# Recognition of a lysozyme inhibitor by a minibinder

The target is the inhibitor of lysozyme (Ivy) from an unclassified Ciceribacter.

Target sequence: MKRASLILAALLCATPQTVLSGESGRFLPRVVAESETHRESLSALVKGRRDIPIWVRSMISRDTYVALASEAIEVDGKPMELFRACEPRNCPVSEIRVLFSPDGKRAVMMSRDVDRGVTLLGDPSPAERVRLEE

Starting minibinder: QKLSLEEKFEKIFKILEEAKDDPREVISAARWFIETNRNNPEIAEEIKKVEESDDGKLLYKFAFSKSKEELKIGAKIAVKIIKKLKEAQ

Predicted complex (target, then binder):
């Protein structure tokens, strides 16, 4: 008698955040809530700006805006994640697009509304600008 | 490039399926479709009917509920509404 006892296999499950290239299908409210880096980058773009709508300036603290699942794209040969959101009850004329680098440290944004037209934030490159305004 | 209405439906159904495990995200995707197409003449009349319907009112009411049960109901309504809009085409 005796036998090999149960051997507890150590499952080395890496957390999914180590696979950043090609991220998609994420909604901005959750990403802001769960990623400090994305939250800090977005905050740096919008906080205190008077040339963007209040719903955009307050996105970090108010998650009541309408969002769509993000898309994985390539800009200048680099992977980026494109997020879309819009103003509740005013989405046809009041929207944003945000491009994040895979680690969330670089963020660039387009904000569009009737009163201001298009506002670009974060000094997007020409290629980033095309994807933001498309 | 501007998507056709048929391509917009194909895209939103894919998003709804991929988000199906998160009722809040399902609701958000449906609201995005409804609200961004409100002024699209190809579908604006059907969207107006949906927004005025009991289902449309419940969708917006449940969008920010803290109740898991209300969110699940809202997500089912969200999918139902998008299917209804597609069928009206």
């Amino acid at each position: 008698m005796k036998r090999a006892s149960l051997i507890l296999a150590a499952l080395l499950c890496a957390t999914p955040q180590t696979v950043l290239s090609g991220e998609s299908g994420r909604f901005l409210p959750r990403v802001v809530a769960e990623s400090e880096t994305h939250r800090e980058s977005l905050s740096a773009l919008v906080k205190g700006r008077r040339d963007i709508p209040i719903w955009v300036r307050s996105m970090i603290s108010r998650d009541t805006y309408v969002a769509l699942a993000s898309e994985a794209i390539e800009v200048d040969g680099k992977p980026m994640e494109l997020f879309r959101a819009c103003e509740p009850r005013n989405c046809p004329v009041s929207e944003i697009r945000v491009l994040f680098s895979p680690d969330g440290k670089r963020a660039v944004m387009m904000s569009r509304d009737v009163d201001r037209g298009v506002t670009l934030l974060g000094d997007p490159s020409p290629a980033e600008r095309v994807r933001l305004e498309e | 490039q501007k998507l056709s209405l048929e391509e917009k439906f194909e895209k939103i159904f894919k998003i709804l399926e991929e988000a199906k495990d998160d009722p809040r995200e399902v609701i958000s995707a449906a609201r995005w479709f409804i609200e961004t197409n409100r002024n699209n003449p190809e579908i604006a009349e059907e969207i107006k009917k949906v927004e005025e319907s009991d289902d449309g009112k419940l969708l917006y009411k449940f969008a920010f509920s803290k109740s898991k049960e209300e969110l699940k109901i809202g997500a089912k309504i969200a999918v139902k509404i998008i299917k209804k809009l597609k069928e009206a085409q």

All structures and binding effects described here are computed predictions, not measurements.

## The binder's first two helices and neighboring loops

The first variant is E35D/F64L. Binder Glu35, in helix 2, lies against target Pro88 and Cys91 and hydrogen-bonds to the Arg89 backbone, while binder loop residue Phe64 meets target Thr64. Relative to the starting design, the pair is predicted to strongly disfavor complex formation. No reliable pose emerges. Both smaller side chains may fall short of their partners, and the starting design remains the incumbent.

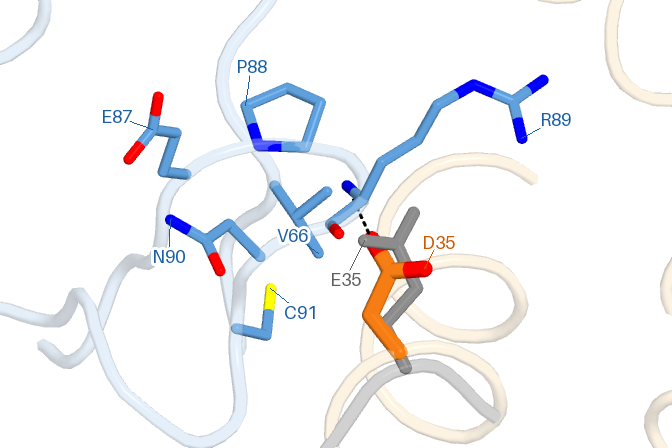
E35D near target Pro88, Arg89 and Cys91, with the old side chain gray, the new one orange and target residues blue. Dashes in these pictures mark polar contacts in a single prediction; the discussion ignores those that don't recur across predictions.

I15K replaces a helix 1 isoleucine resting on target Leu68 and Ala69. With it installed, the design is expected to prove a far inferior binder. Its placement is uncertain, plausibly because this nonpolar patch cannot compensate for burying a charge.

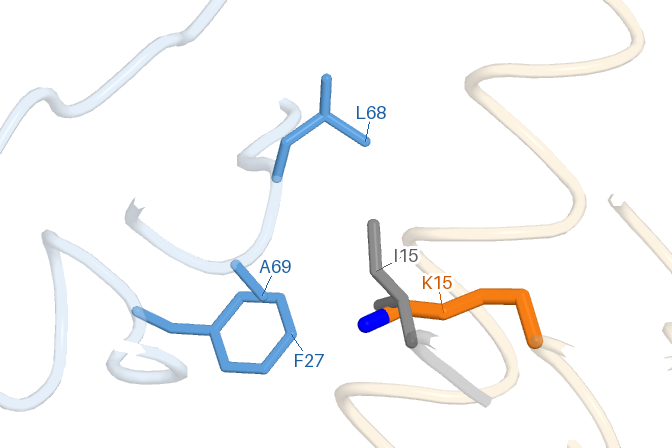
I15K beside target Phe27, Leu68 and Ala69.

E35D/R38L shortens binder Glu35 again and replaces Arg38, a helix 2 neighbor that grazes target Arg89, Asn90 and Pro92. In predicted binding, this is a long step backward. Asp35 keeps target Cys91 but loses Pro88 and the backbone hydrogen bond. Leu38 meets target Arg89, and binder Ala29 leaves target Phe27. Aspartate's shorter reach is a likely cause, though neither replacement is isolated.

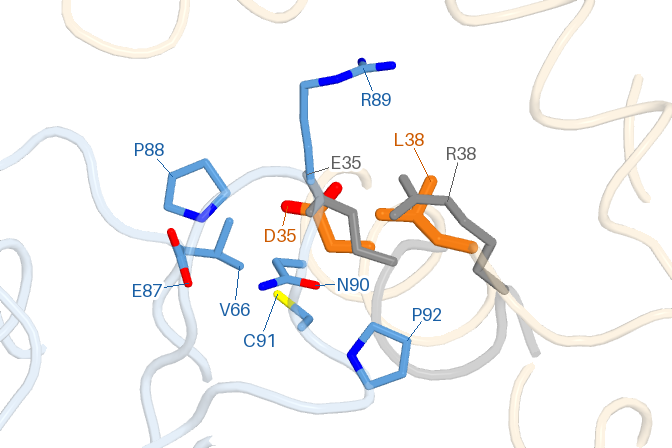
E35D/R38L along target Glu87 through Pro92.

A19I enlarges a helix 1 alanine that touches target Phe27. For this binder, the replacement greatly hinders modelled binding. No convincing complex forms, suggesting that the space beside the ring admits a methyl group but not a bulky branch.

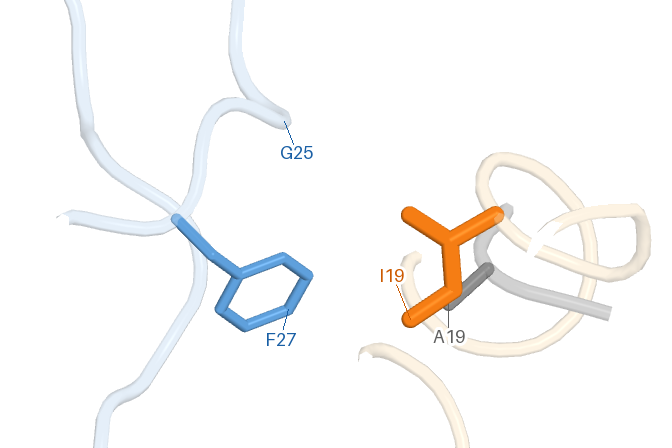
A19I beside target Gly25 and Phe27.

W32R replaces the helix 2 tryptophan covering target Val66 and Leu68. If it is introduced, the computed verdict is severe impairment. The binding mode is unresolved; a flexible, charged chain probably covers these hydrophobic residues poorly.

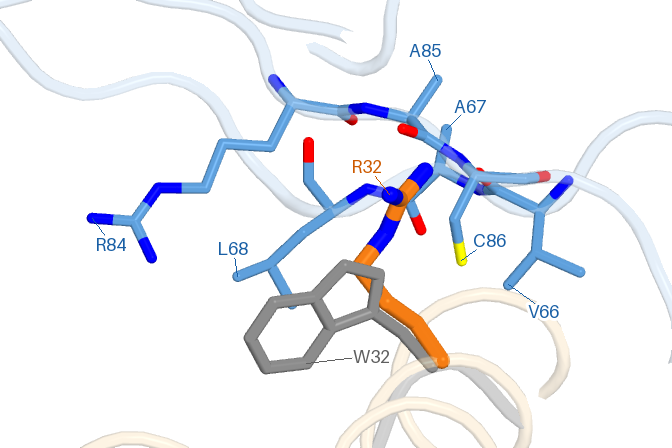
W32R overlaid on the earlier pose, near target Val66, Leu68 and Arg84.

E35Y puts a ring in place of the binder glutamate bonded to the backbone of target Arg89. Relative to the incumbent, it seems in the model to strongly disfavor association. No dependable pose results, perhaps because tyrosine is too bulky to reproduce the carboxylate's fit against this loop.

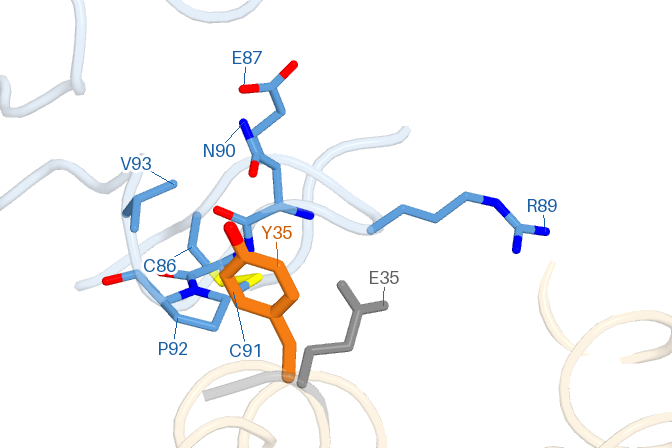
E35Y overlaid on the earlier pose, near target Arg89, Asn90 and Cys91.

N39D adds charge to a binder loop residue that only brushes target Pro92. The variant is expected to prove a roughly equivalent binder and is not retained. Asp39 makes the same glancing contact, probably too peripheral to matter.

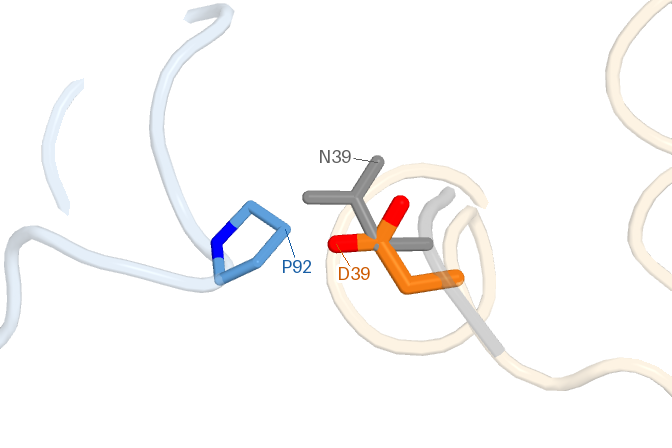
N39D beside target Pro92.

W32H offers target Val66 and Leu68 an imidazole in place of the binder's indole. In computed binding, it is a major setback. The binder finds no clear position, and the smaller, more polar ring likely supplies too little hydrophobic surface.

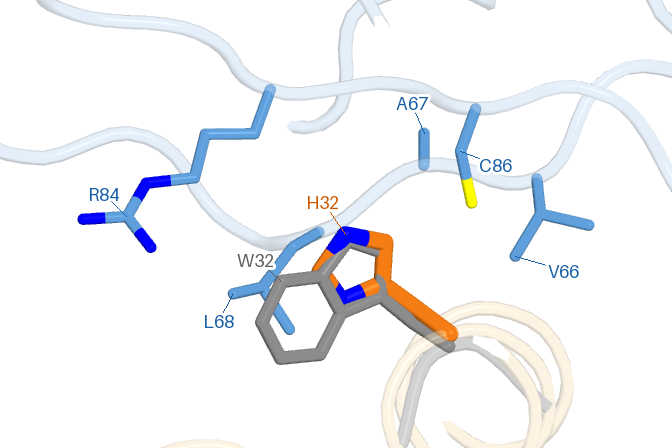
W32H overlaid on the earlier pose, near target Val66 and Leu68.

K11Y/W32Y changes the same tryptophan along with binder Lys11, which forms a salt bridge from helix 1 to target Glu71 while lying near the like-charged Arg84. The pair is predicted to hinder binding greatly. No trustworthy pose remains. Loss of the salt bridge may be responsible, but this variant cannot separate the replacements.

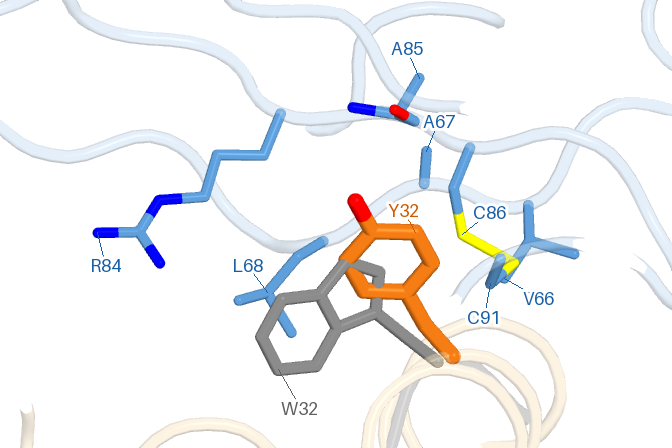
W32Y overlaid on the earlier pose, near target Val66, Leu68 and Arg84.

K11R/E35R keeps a positive charge opposite target Glu71 and reverses the charge facing the target's Arg89 loop. The computed verdict is again severe impairment, with no well-defined complex. Arginine cannot accept hydrogen bonds as glutamate does and may repel target Arg89, although binder Arg11 could also contribute.

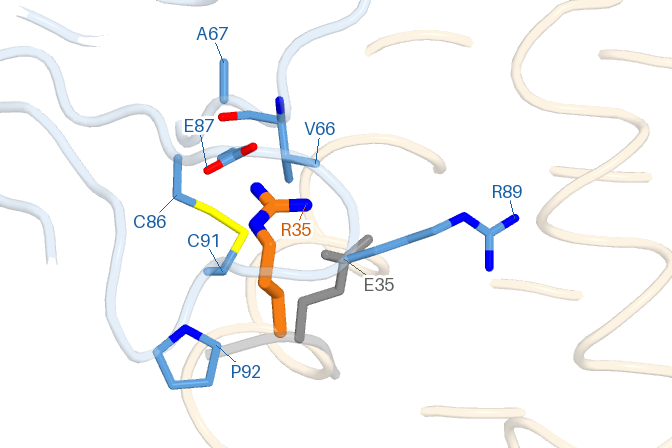
E35R overlaid on the earlier pose, near target Glu87, Arg89 and Cys91.

## Around target Gly22, Ser24 and Ala67

E18D shortens a helix 1 glutamate that has no persistent target contact. Relative to the incumbent, it is predicted to strongly favor complex formation. Asp18 lies against target Glu23 and Ser24 and hydrogen-bonds to both the backbone and side chain of Ser24, while binder Glu35 gains packing against target Arg89. The shorter chain probably holds its carboxylate at a suitable distance with less flexibility to lose. This variant becomes the incumbent.

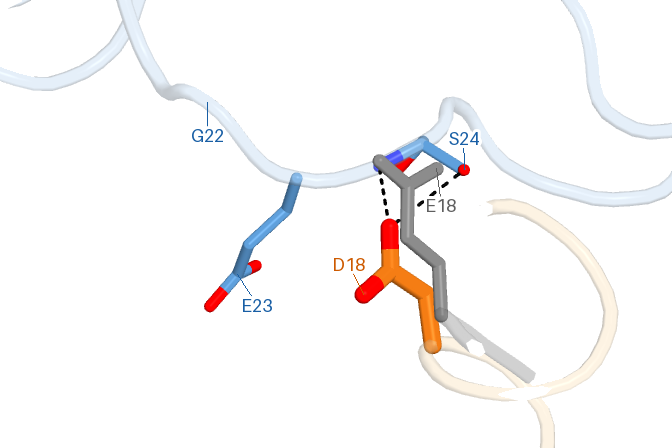
E18D beside target Gly22, Glu23 and Ser24.

S28G removes a helix 2 serine that hydrogen-bonds to the backbone of target Ala67. With glycine installed, the design is expected to be a much poorer binder. Its pose is uncertain; glycine lacks the hydroxyl and may also loosen the helix.

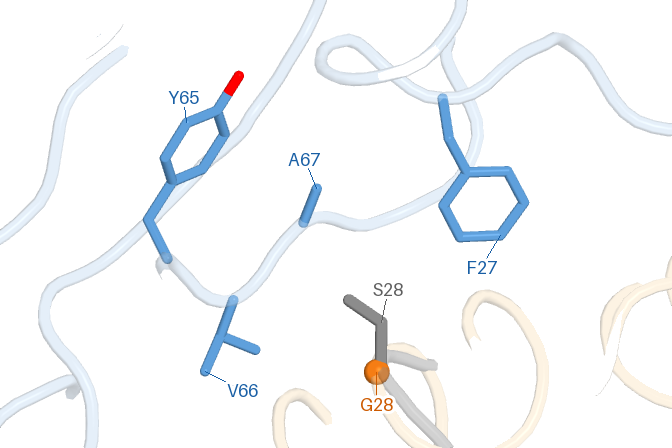
S28G overlaid on the earlier pose, near target Phe27 and Ala67.

K14Y replaces a helix 1 lysine hydrogen-bonded to the backbone of target Gly22. In predicted binding, this is a large step backward. No credible arrangement appears, possibly because a rigid ring cannot follow lysine's path to that backbone.

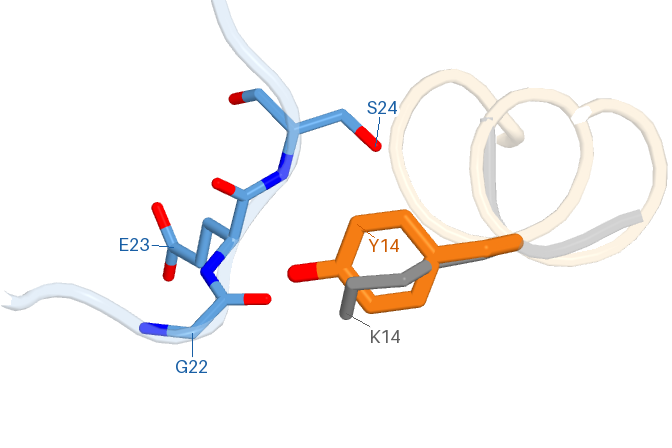
K14Y overlaid on the earlier pose, near target Gly22, Glu23 and Ser24.

## The surface around target Val66

W32Y/F64W changes two binder aromatics. In the incumbent, Trp32 touches target Val66, Leu68 and Arg84 through Cys86, while Phe64 touches target Thr64, Tyr65 and Pro88. Together, the replacements help modelled binding, and both are carried forward. Tyr32 keeps every partner except Ala85. Trp64 adds target Val66 and hydrogen bonds to the Asp63 and Tyr65 backbone, a plausible source of the gain, though neither replacement is tested alone. Tolerance of Tyr32 here also casts suspicion on K11Y in the earlier pair.

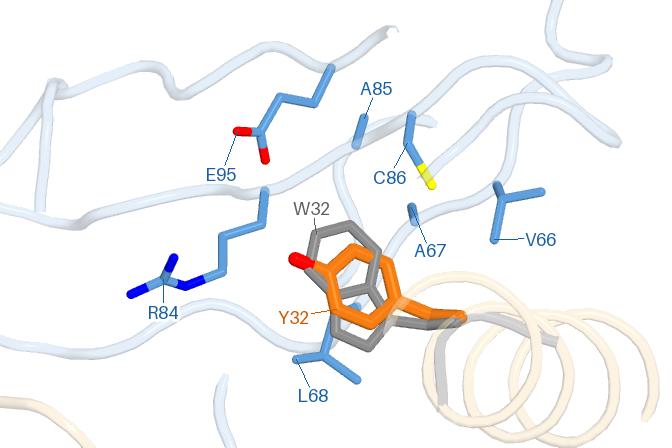
W32Y among target Val66, Leu68, Arg84 and Cys86.

I15A/W64K trims the binder isoleucine on target Leu68 and Ala69 and replaces the tryptophan lying along target Asp63 through Val66. If both are introduced, the predicted verdict is severe impairment. Ala15 reaches only Leu68, Lys64 has no lasting partner, and binder Asp18 loses target Ser24. New contacts from Asp18 to target Gly25, and from binder Tyr32 to target Ala67 and Ala85, apparently cannot offset the lost packing and hydrogen bonds.

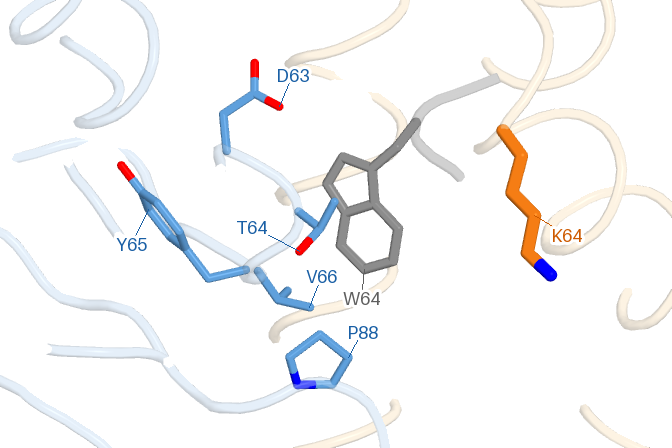
W64K near target Asp63 through Val66 and Pro88.

R31N/E35Q places two amides in helix 2. Binder Arg31 rests on target Val66 near the like-charged Arg89, and binder Glu35 now hydrogen-bonds to the backbone of target Arg89, Asn90 and Cys91. Relative to the incumbent, the pair is computed to strongly disfavor association. No reliable pose is found. Glutamine may be a poor substitute where backbone amides surround a carboxylate, although Asn31 could also weaken packing.

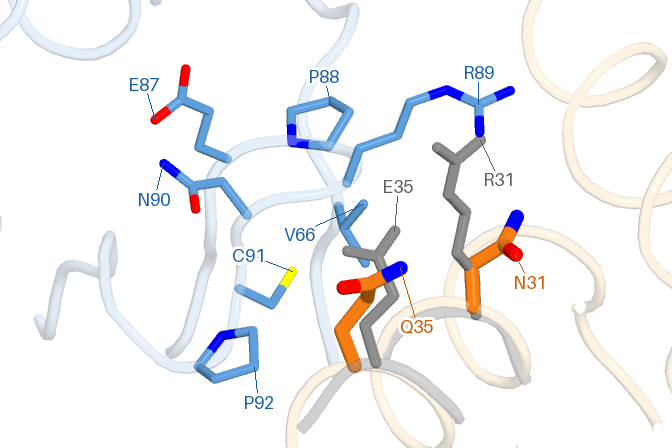
R31N/E35Q overlaid on the earlier pose, near target Val66 and Arg89 through Cys91.

R31I changes only the binder arginine on target Val66. The variant is expected to prove about an equivalent binder, so the incumbent stays. Ile31 keeps the Val66 contact, and removing the charge near target Arg89 brings no evident gain. Nonpolar packing may suffice here, which points toward E35Q in the preceding loss without clearing R31N.

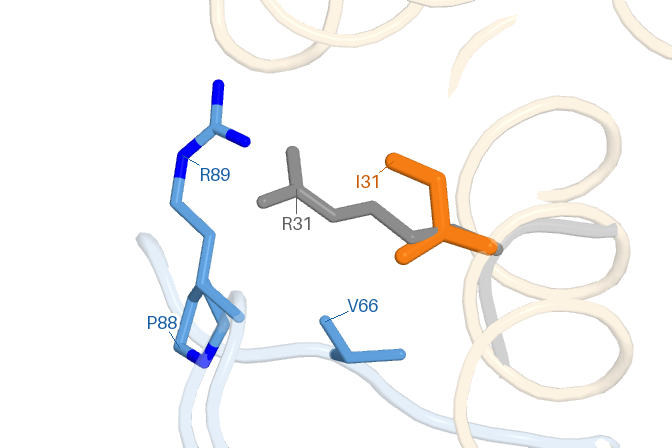
R31I beside target Val66, Pro88 and Arg89.

## The interface as a whole

The best design carries E18D/W32Y/F64W. It has a confidently modelled interface and is predicted to bind far better than the starting design.

Final sequence: QKLSLEEKFEKIFKILEDAKDDPREVISAARYFIETNRNNPEIAEEIKKVEESDDGKLLYKFAWSKSKEELKIGAKIAVKIIKKLKEAQ

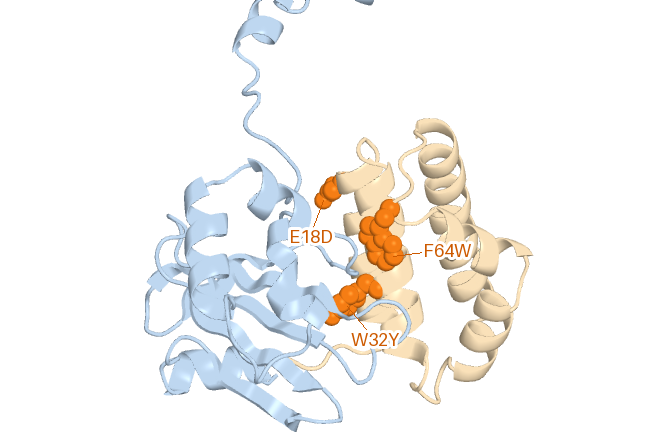
The final complex, with the target pale blue, the binder pale orange and the E18D/W32Y/F64W side chains as orange spheres.

The predictions favor close-fitting cover for the target's nonpolar surface: binder Ile15 on Leu68 and Ala69, a small Ala19 against Phe27, and tryptophan or tyrosine at binder position 32 over Val66 and Leu68. Alongside Tyr32, they favor binder Trp64, which combines packing with hydrogen bonds along target Asp63 through Val66.

They also favor polar groups of the right reach along the target backbone: binder Asp18 at Ser24, Lys14 at Gly22, Ser28 at Ala67, and Glu35 at Arg89 through Cys91. Binder Lys11 pairs with target Glu71 and appears worth keeping. Further salt bridges, from binder Asp22 and Glu25 to target Arg30 and from binder Arg24 to target Asp63, are modelled but untested.

Binder positions 31 and 39 tolerate isoleucine and aspartate, respectively. The predictions argue against positive charge at 15 or 32, a small polar ring at 32, bulk at 19, glycine at 28, tyrosine at 14, and giving up the glutamate at 35.